Q: A tryptophan sits among acidic residues on a helix of our target, a sulfurtransferase from Gammaproteobacteria. These are the sequences.

Target: MQNTSPMMTENLDLPEGYEDWNEQQALQTAEEEGIEMTDAHWEVVYFLRNHCKAKGASCSARHVIKALSDRFADRGGKRYLYRLFPHGPVYQACKIAGLPLPPSTTDLSFGSVH

Starting minibinder: SEEEAIREVIRIFEEARRRGANAYKKPESFLNLYRFFRKRSKSAEEAIRRLRRMLRIQERALRRAAQ

What kind of evidence do we have?

A: Every structure and outcome here is computed, with no experiment behind it. Each trial edits the best binder so far, the incumbent.

Q: The starting design has no reliable pose, so A61 in its third helix has no known partner. What does A61F do?

A: Predicted affinity rises, and the edit stays. F61 lies against target E43 and Y46, probably providing an anchor that alanine is too small to offer.

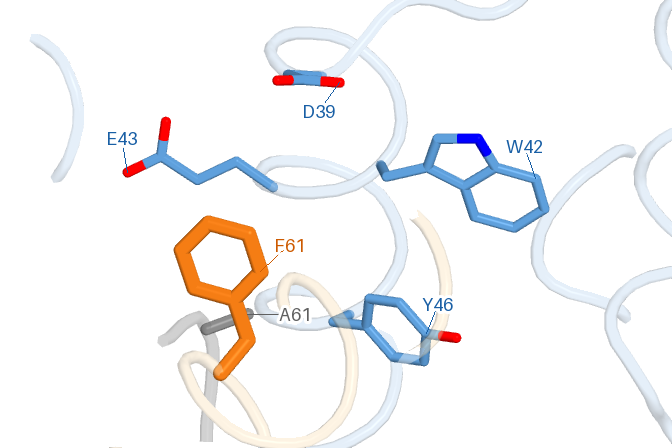
A61F near target E43 and Y46, with the old side chain gray, the new one orange and target residues blue. Here and below, any dashes link polar atoms that lie close in one sampled model; only those that persist from model to model count as bonds in the text.

Q: Loop residue Y24 touches and hydrogen-bonds to target E23. How about Y24W?

A: The modelled interaction gets stronger, so W24 is kept. It touches E23 without the hydrogen bond; the larger ring may pack better.

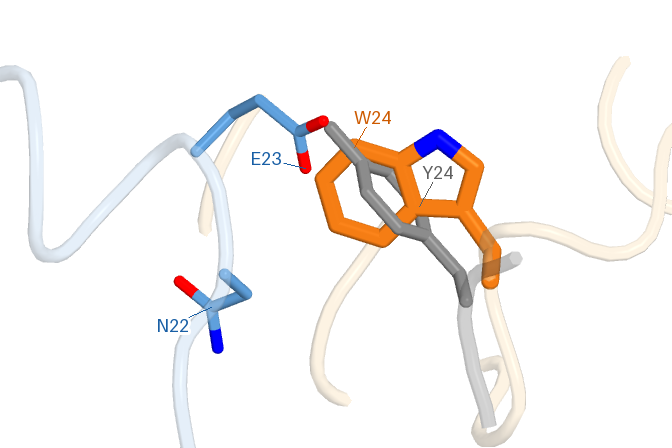
Y24W beside target N22 and E23.

Q: F37, in the second helix, rests on target L27. And F37M?

A: Predicted affinity falls sharply. The pose shifts and M37 meets target W42 instead, suggesting that the ring on L27 helps position the binder.

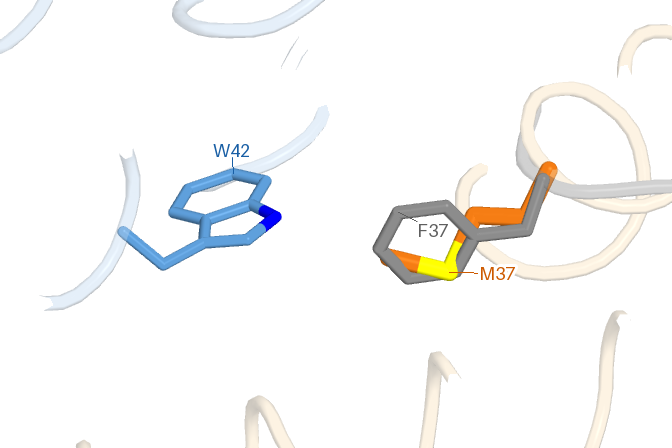
F37M near target W42, with the old binder laid onto the new pose.

Q: Next is F36M+R53I+F61L+A65M. On the target, F36 touches Q24, L27 and Q28; R53 pairs with D39; F61 covers W42, E43 and Y46; and A65 meets N50.

A: The modelled interaction gets much weaker, leaving no dependable pose. Losing aromatic packing and a salt bridge together could explain it.

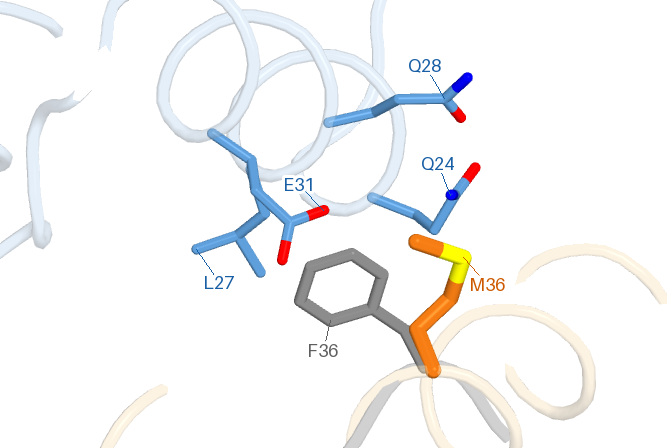
F36M near target Q24, L27 and Q28, with the variant laid onto the earlier pose.

Q: What about F36I+Q58K+R64E? F36 sits as before, Q58 hydrogen-bonds to target E23 and touches Y46, and R64 pairs with target E43 but lies near R71 and R75.

A: Predicted affinity rises, and all three carry forward. I36 keeps target Q24 and L27, K58 forms a salt bridge with E23, and E64 grazes N50 and R71. Better charge matching is plausible, though no edit is isolated.

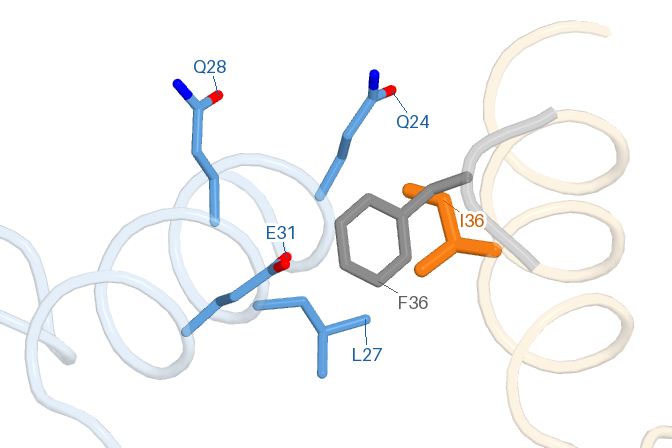
F36I beside target Q24, L27 and Q28.

Q: S29, in the second helix, has no steady partner. Does S29P matter?

A: Predicted affinity is essentially unchanged, so the incumbent stands. P29 only brushes target Q24.

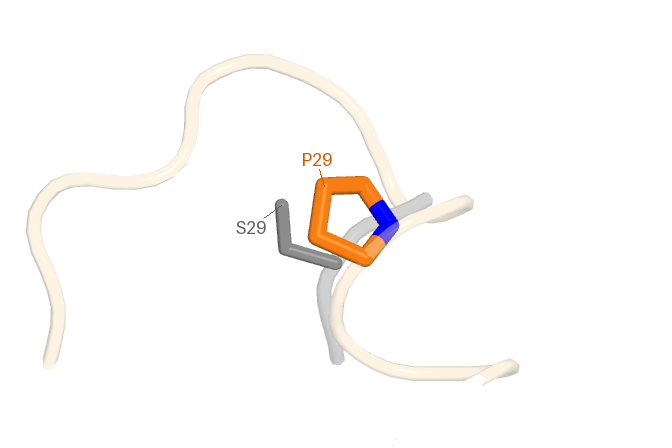
S29P, with no target residue close enough to draw.

Q: And I36E+K58Q+E64M, given the contacts just described for I36, K58 and E64?

A: The modelled interaction holds about level, and the edits are dropped. E36 of the binder hydrogen-bonds to target Q28, Q58 hydrogen-bonds to target E23, and M64 finds no steady partner. These positions seem tolerant, unless gains and losses cancel.

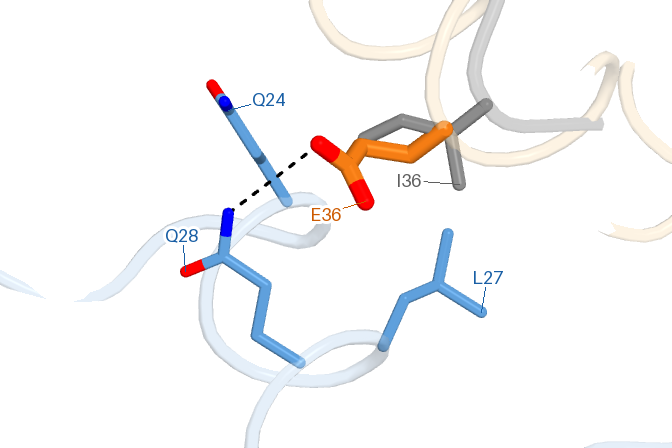
I36E beside target Q24, L27 and Q28.

Q: R53 and R60 form salt bridges with target D39 and E43, while A65 skims N50. What follows from R53M+R60E+A65I?

A: A steep fall in predicted affinity, with no trustworthy pose. Removing both bridges and adding an acid near E43 probably suits this acidic helix poorly.

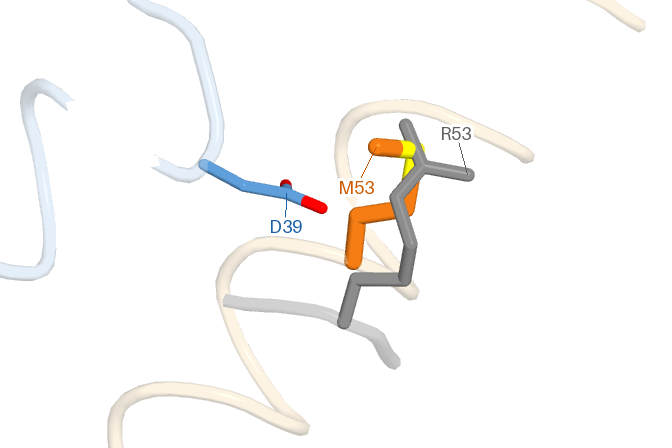
R53M beside target D39.

Q: Consider N32I+I36S+M54V+I57R. On the target, N32 grazes Q24, I36 touches Q24 and L27, M54 lies on E23 and W42, and I57 nestles among D39, W42, E43 and Y46.

A: The modelled interaction gets far weaker, and the pose becomes uncertain. Arginine may fit badly in I57's snug site despite the nearby acids, but the other edits also strip away packing.

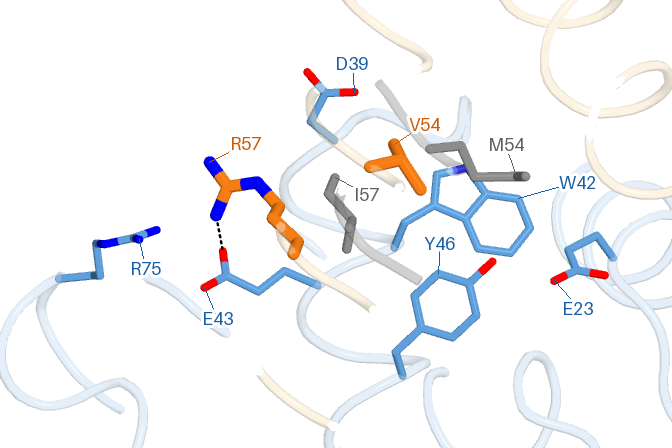
I57R and M54V near target E23, D39, W42, E43 and Y46.

Q: What of L55A+K58E+F61A? L55 has no steady partner, K58 pairs with target E23, and F61 touches target E43, Y46, F47 and R71, its backbone bonding to N50.

A: Predicted affinity falls a long way. The pose moves, E58 faces the like charge of E23, and A61 keeps only Y46. Repulsion and lost packing probably both contribute.

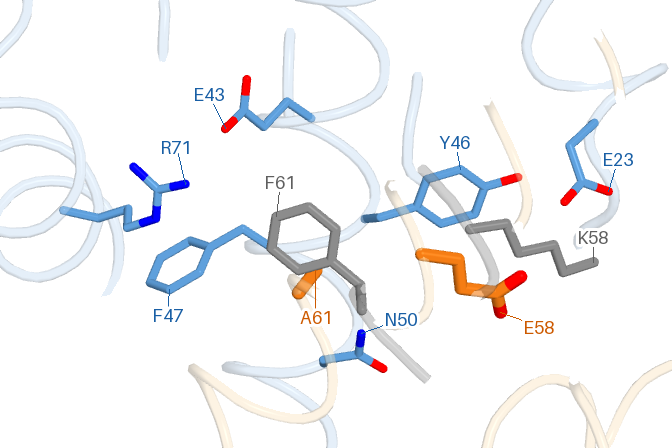
F61A and K58E near target E23, E43, Y46 and F47.

Q: In the second helix, S29 and K39 lack steady partners, and L33 touches target E23. How does S29P+L33A+K39R fare?

A: The modelled interaction gets stronger, making this the incumbent. P29 meets target N22, A33 brushes Q24 and L27, and R39 bridges to E31. Binder R50 also bonds to the backbone of target M37. Since S29P alone made little difference, the gain probably needs at least one of the other edits.

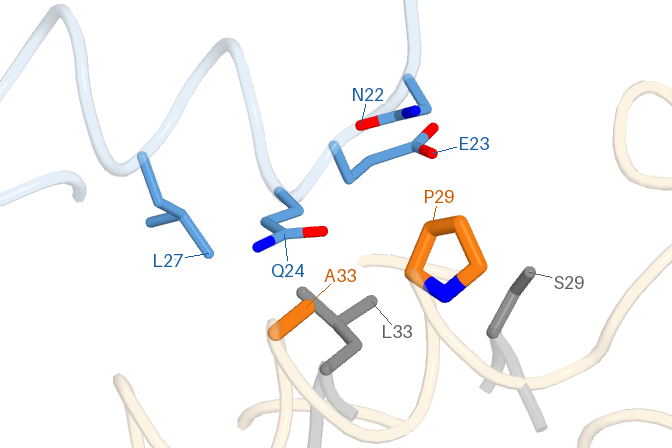
L33A and S29P near target N22, E23, Q24 and L27.

Q: Now P29E+R60Y+F61S. P29 touches target N22, R60 pairs with E43 near R71, and F61 covers E43, Y46 and F47.

A: Predicted affinity falls. E29 hydrogen-bonds to target N22, Y60 has no steady partner, and S61 hydrogen-bonds to N50 and the backbone of Y46 and F47. Those bonds apparently cannot repay the lost ring and salt bridge.

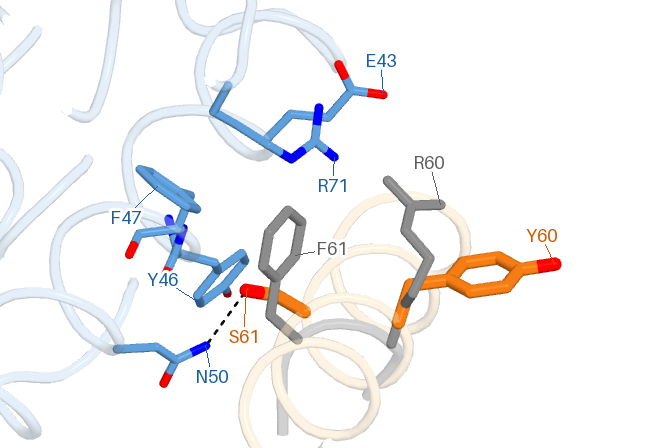
F61S and R60Y near target E43, Y46, F47 and N50.

Q: What happens with F61R alone, replacing the ring on target E43, Y46 and F47?

A: The modelled interaction gets much weaker, and no credible pose remains. Even beside an acid, this spot seems to need a broad nonpolar surface.

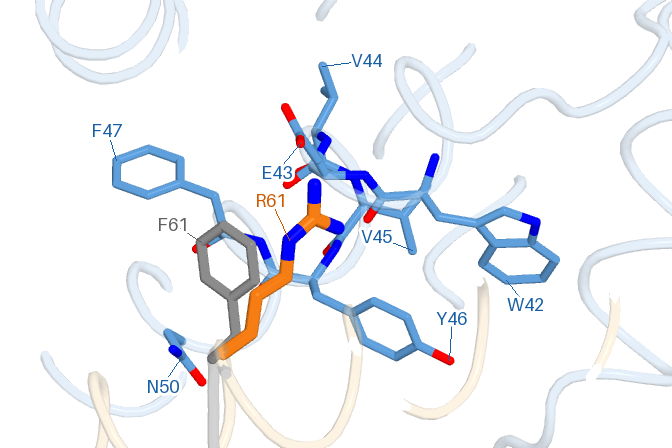
F61R near target E43, Y46 and F47, with the variant laid onto the earlier pose.

Q: M54 spans target E23 and W42. And M54I?

A: Predicted affinity falls. I54 keeps only W42, and the binder's salt bridges to target E31 and E36 disappear. The shorter, branched side chain may lack methionine's reach.

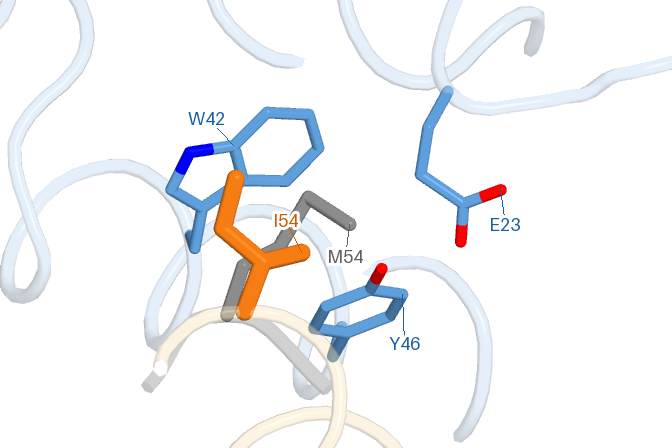
M54I near target E23, W42 and Y46.

Q: Take W24Y+A33L+F61A+A65Q. On the target, W24 touches N22 and hydrogen-bonds to E23, A33 skims Q24 and L27, F61 sits as before, and A65 grazes N50.

A: The modelled interaction gets far weaker. Y24 still bonds to target E23, L33 touches E23 and Q24, and Q65 meets N50, but A61 loses E43 and F47. Bridges to target E31 and E36 also vanish. The missing F61 ring is a likely contributor.

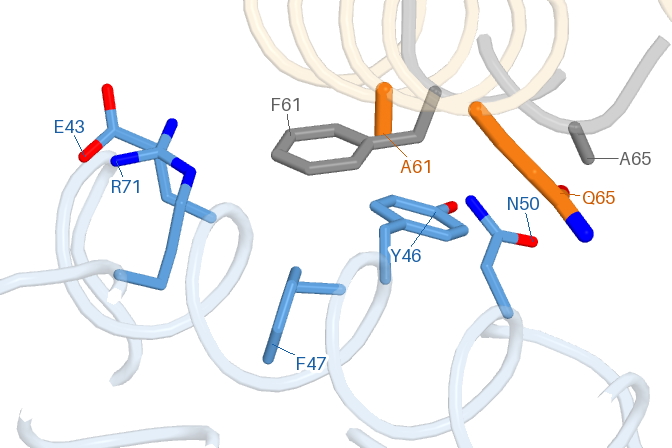
F61A and A65Q near target E43, Y46, F47 and N50.

Q: How about F13I+K26N+N32G+R40Q? F13 in the first helix and K26 in the loop lack steady partners, N32 hydrogen-bonds to target Q24, and R40 touches target E36.

A: Predicted affinity rises, and the edits are kept. Q40 hydrogen-bonds to target E31, G32 only brushes Q24, and binder F30 now meets E23. I13 and N26 stay without steady partners. The new contacts may help, but credit cannot be assigned.

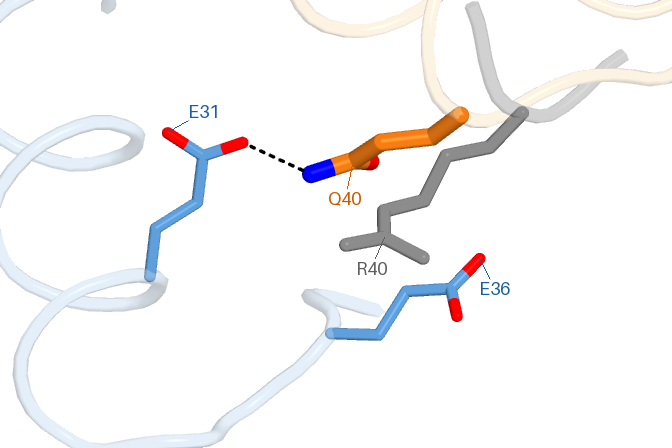
R40Q near target E31 and E36.

Q: Which design comes out best overall?

A: That last one, with a confidently modelled interface and predicted affinity far above the start.

Final minibinder: SEEEAIREVIRIIEEARRRGANAWKNPEPFLGAYRIFRRQSKSAEEAIRRLRRMLRIKERFLREAAQ

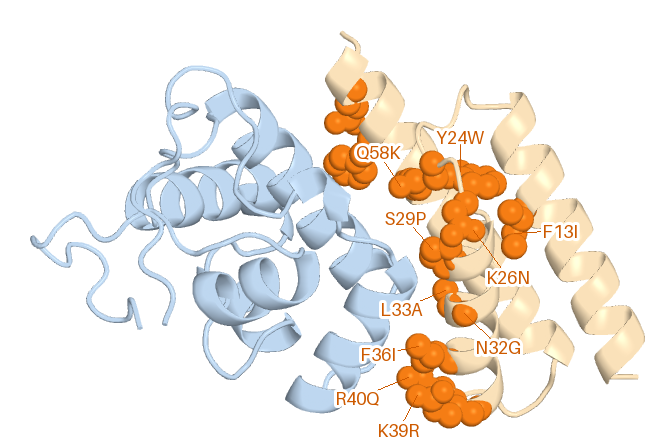
The final complex, with the target pale blue, the binder pale orange and side chains that differ from the start as orange spheres.

Q: So what does this target want?

A: The predictions favor a nonpolar core on the binder's third helix: aromatic F61 on target Y46 and F47, I57 between W42 and Y46, and flexible M54 reaching E23 and W42. In the second helix, they favor F37 on target L27. Single edits support F61, M54 and F37, along with W24 in the loop.

Around that core, they favor positive side chains facing the target's acids: binder R39 with E31, R50 with E36, R53 with D39, K58 with E23 and R60 with E43. Glutamine also appears acceptable at 58, and Q40 offers E31 a hydrogen bond.

They disfavor arginine at binder position 61, methionine at 37 and isoleucine at 54. On evidence from combined edits only, they also argue against small residues at 61, arginine at 57 and acids at 58 or 60.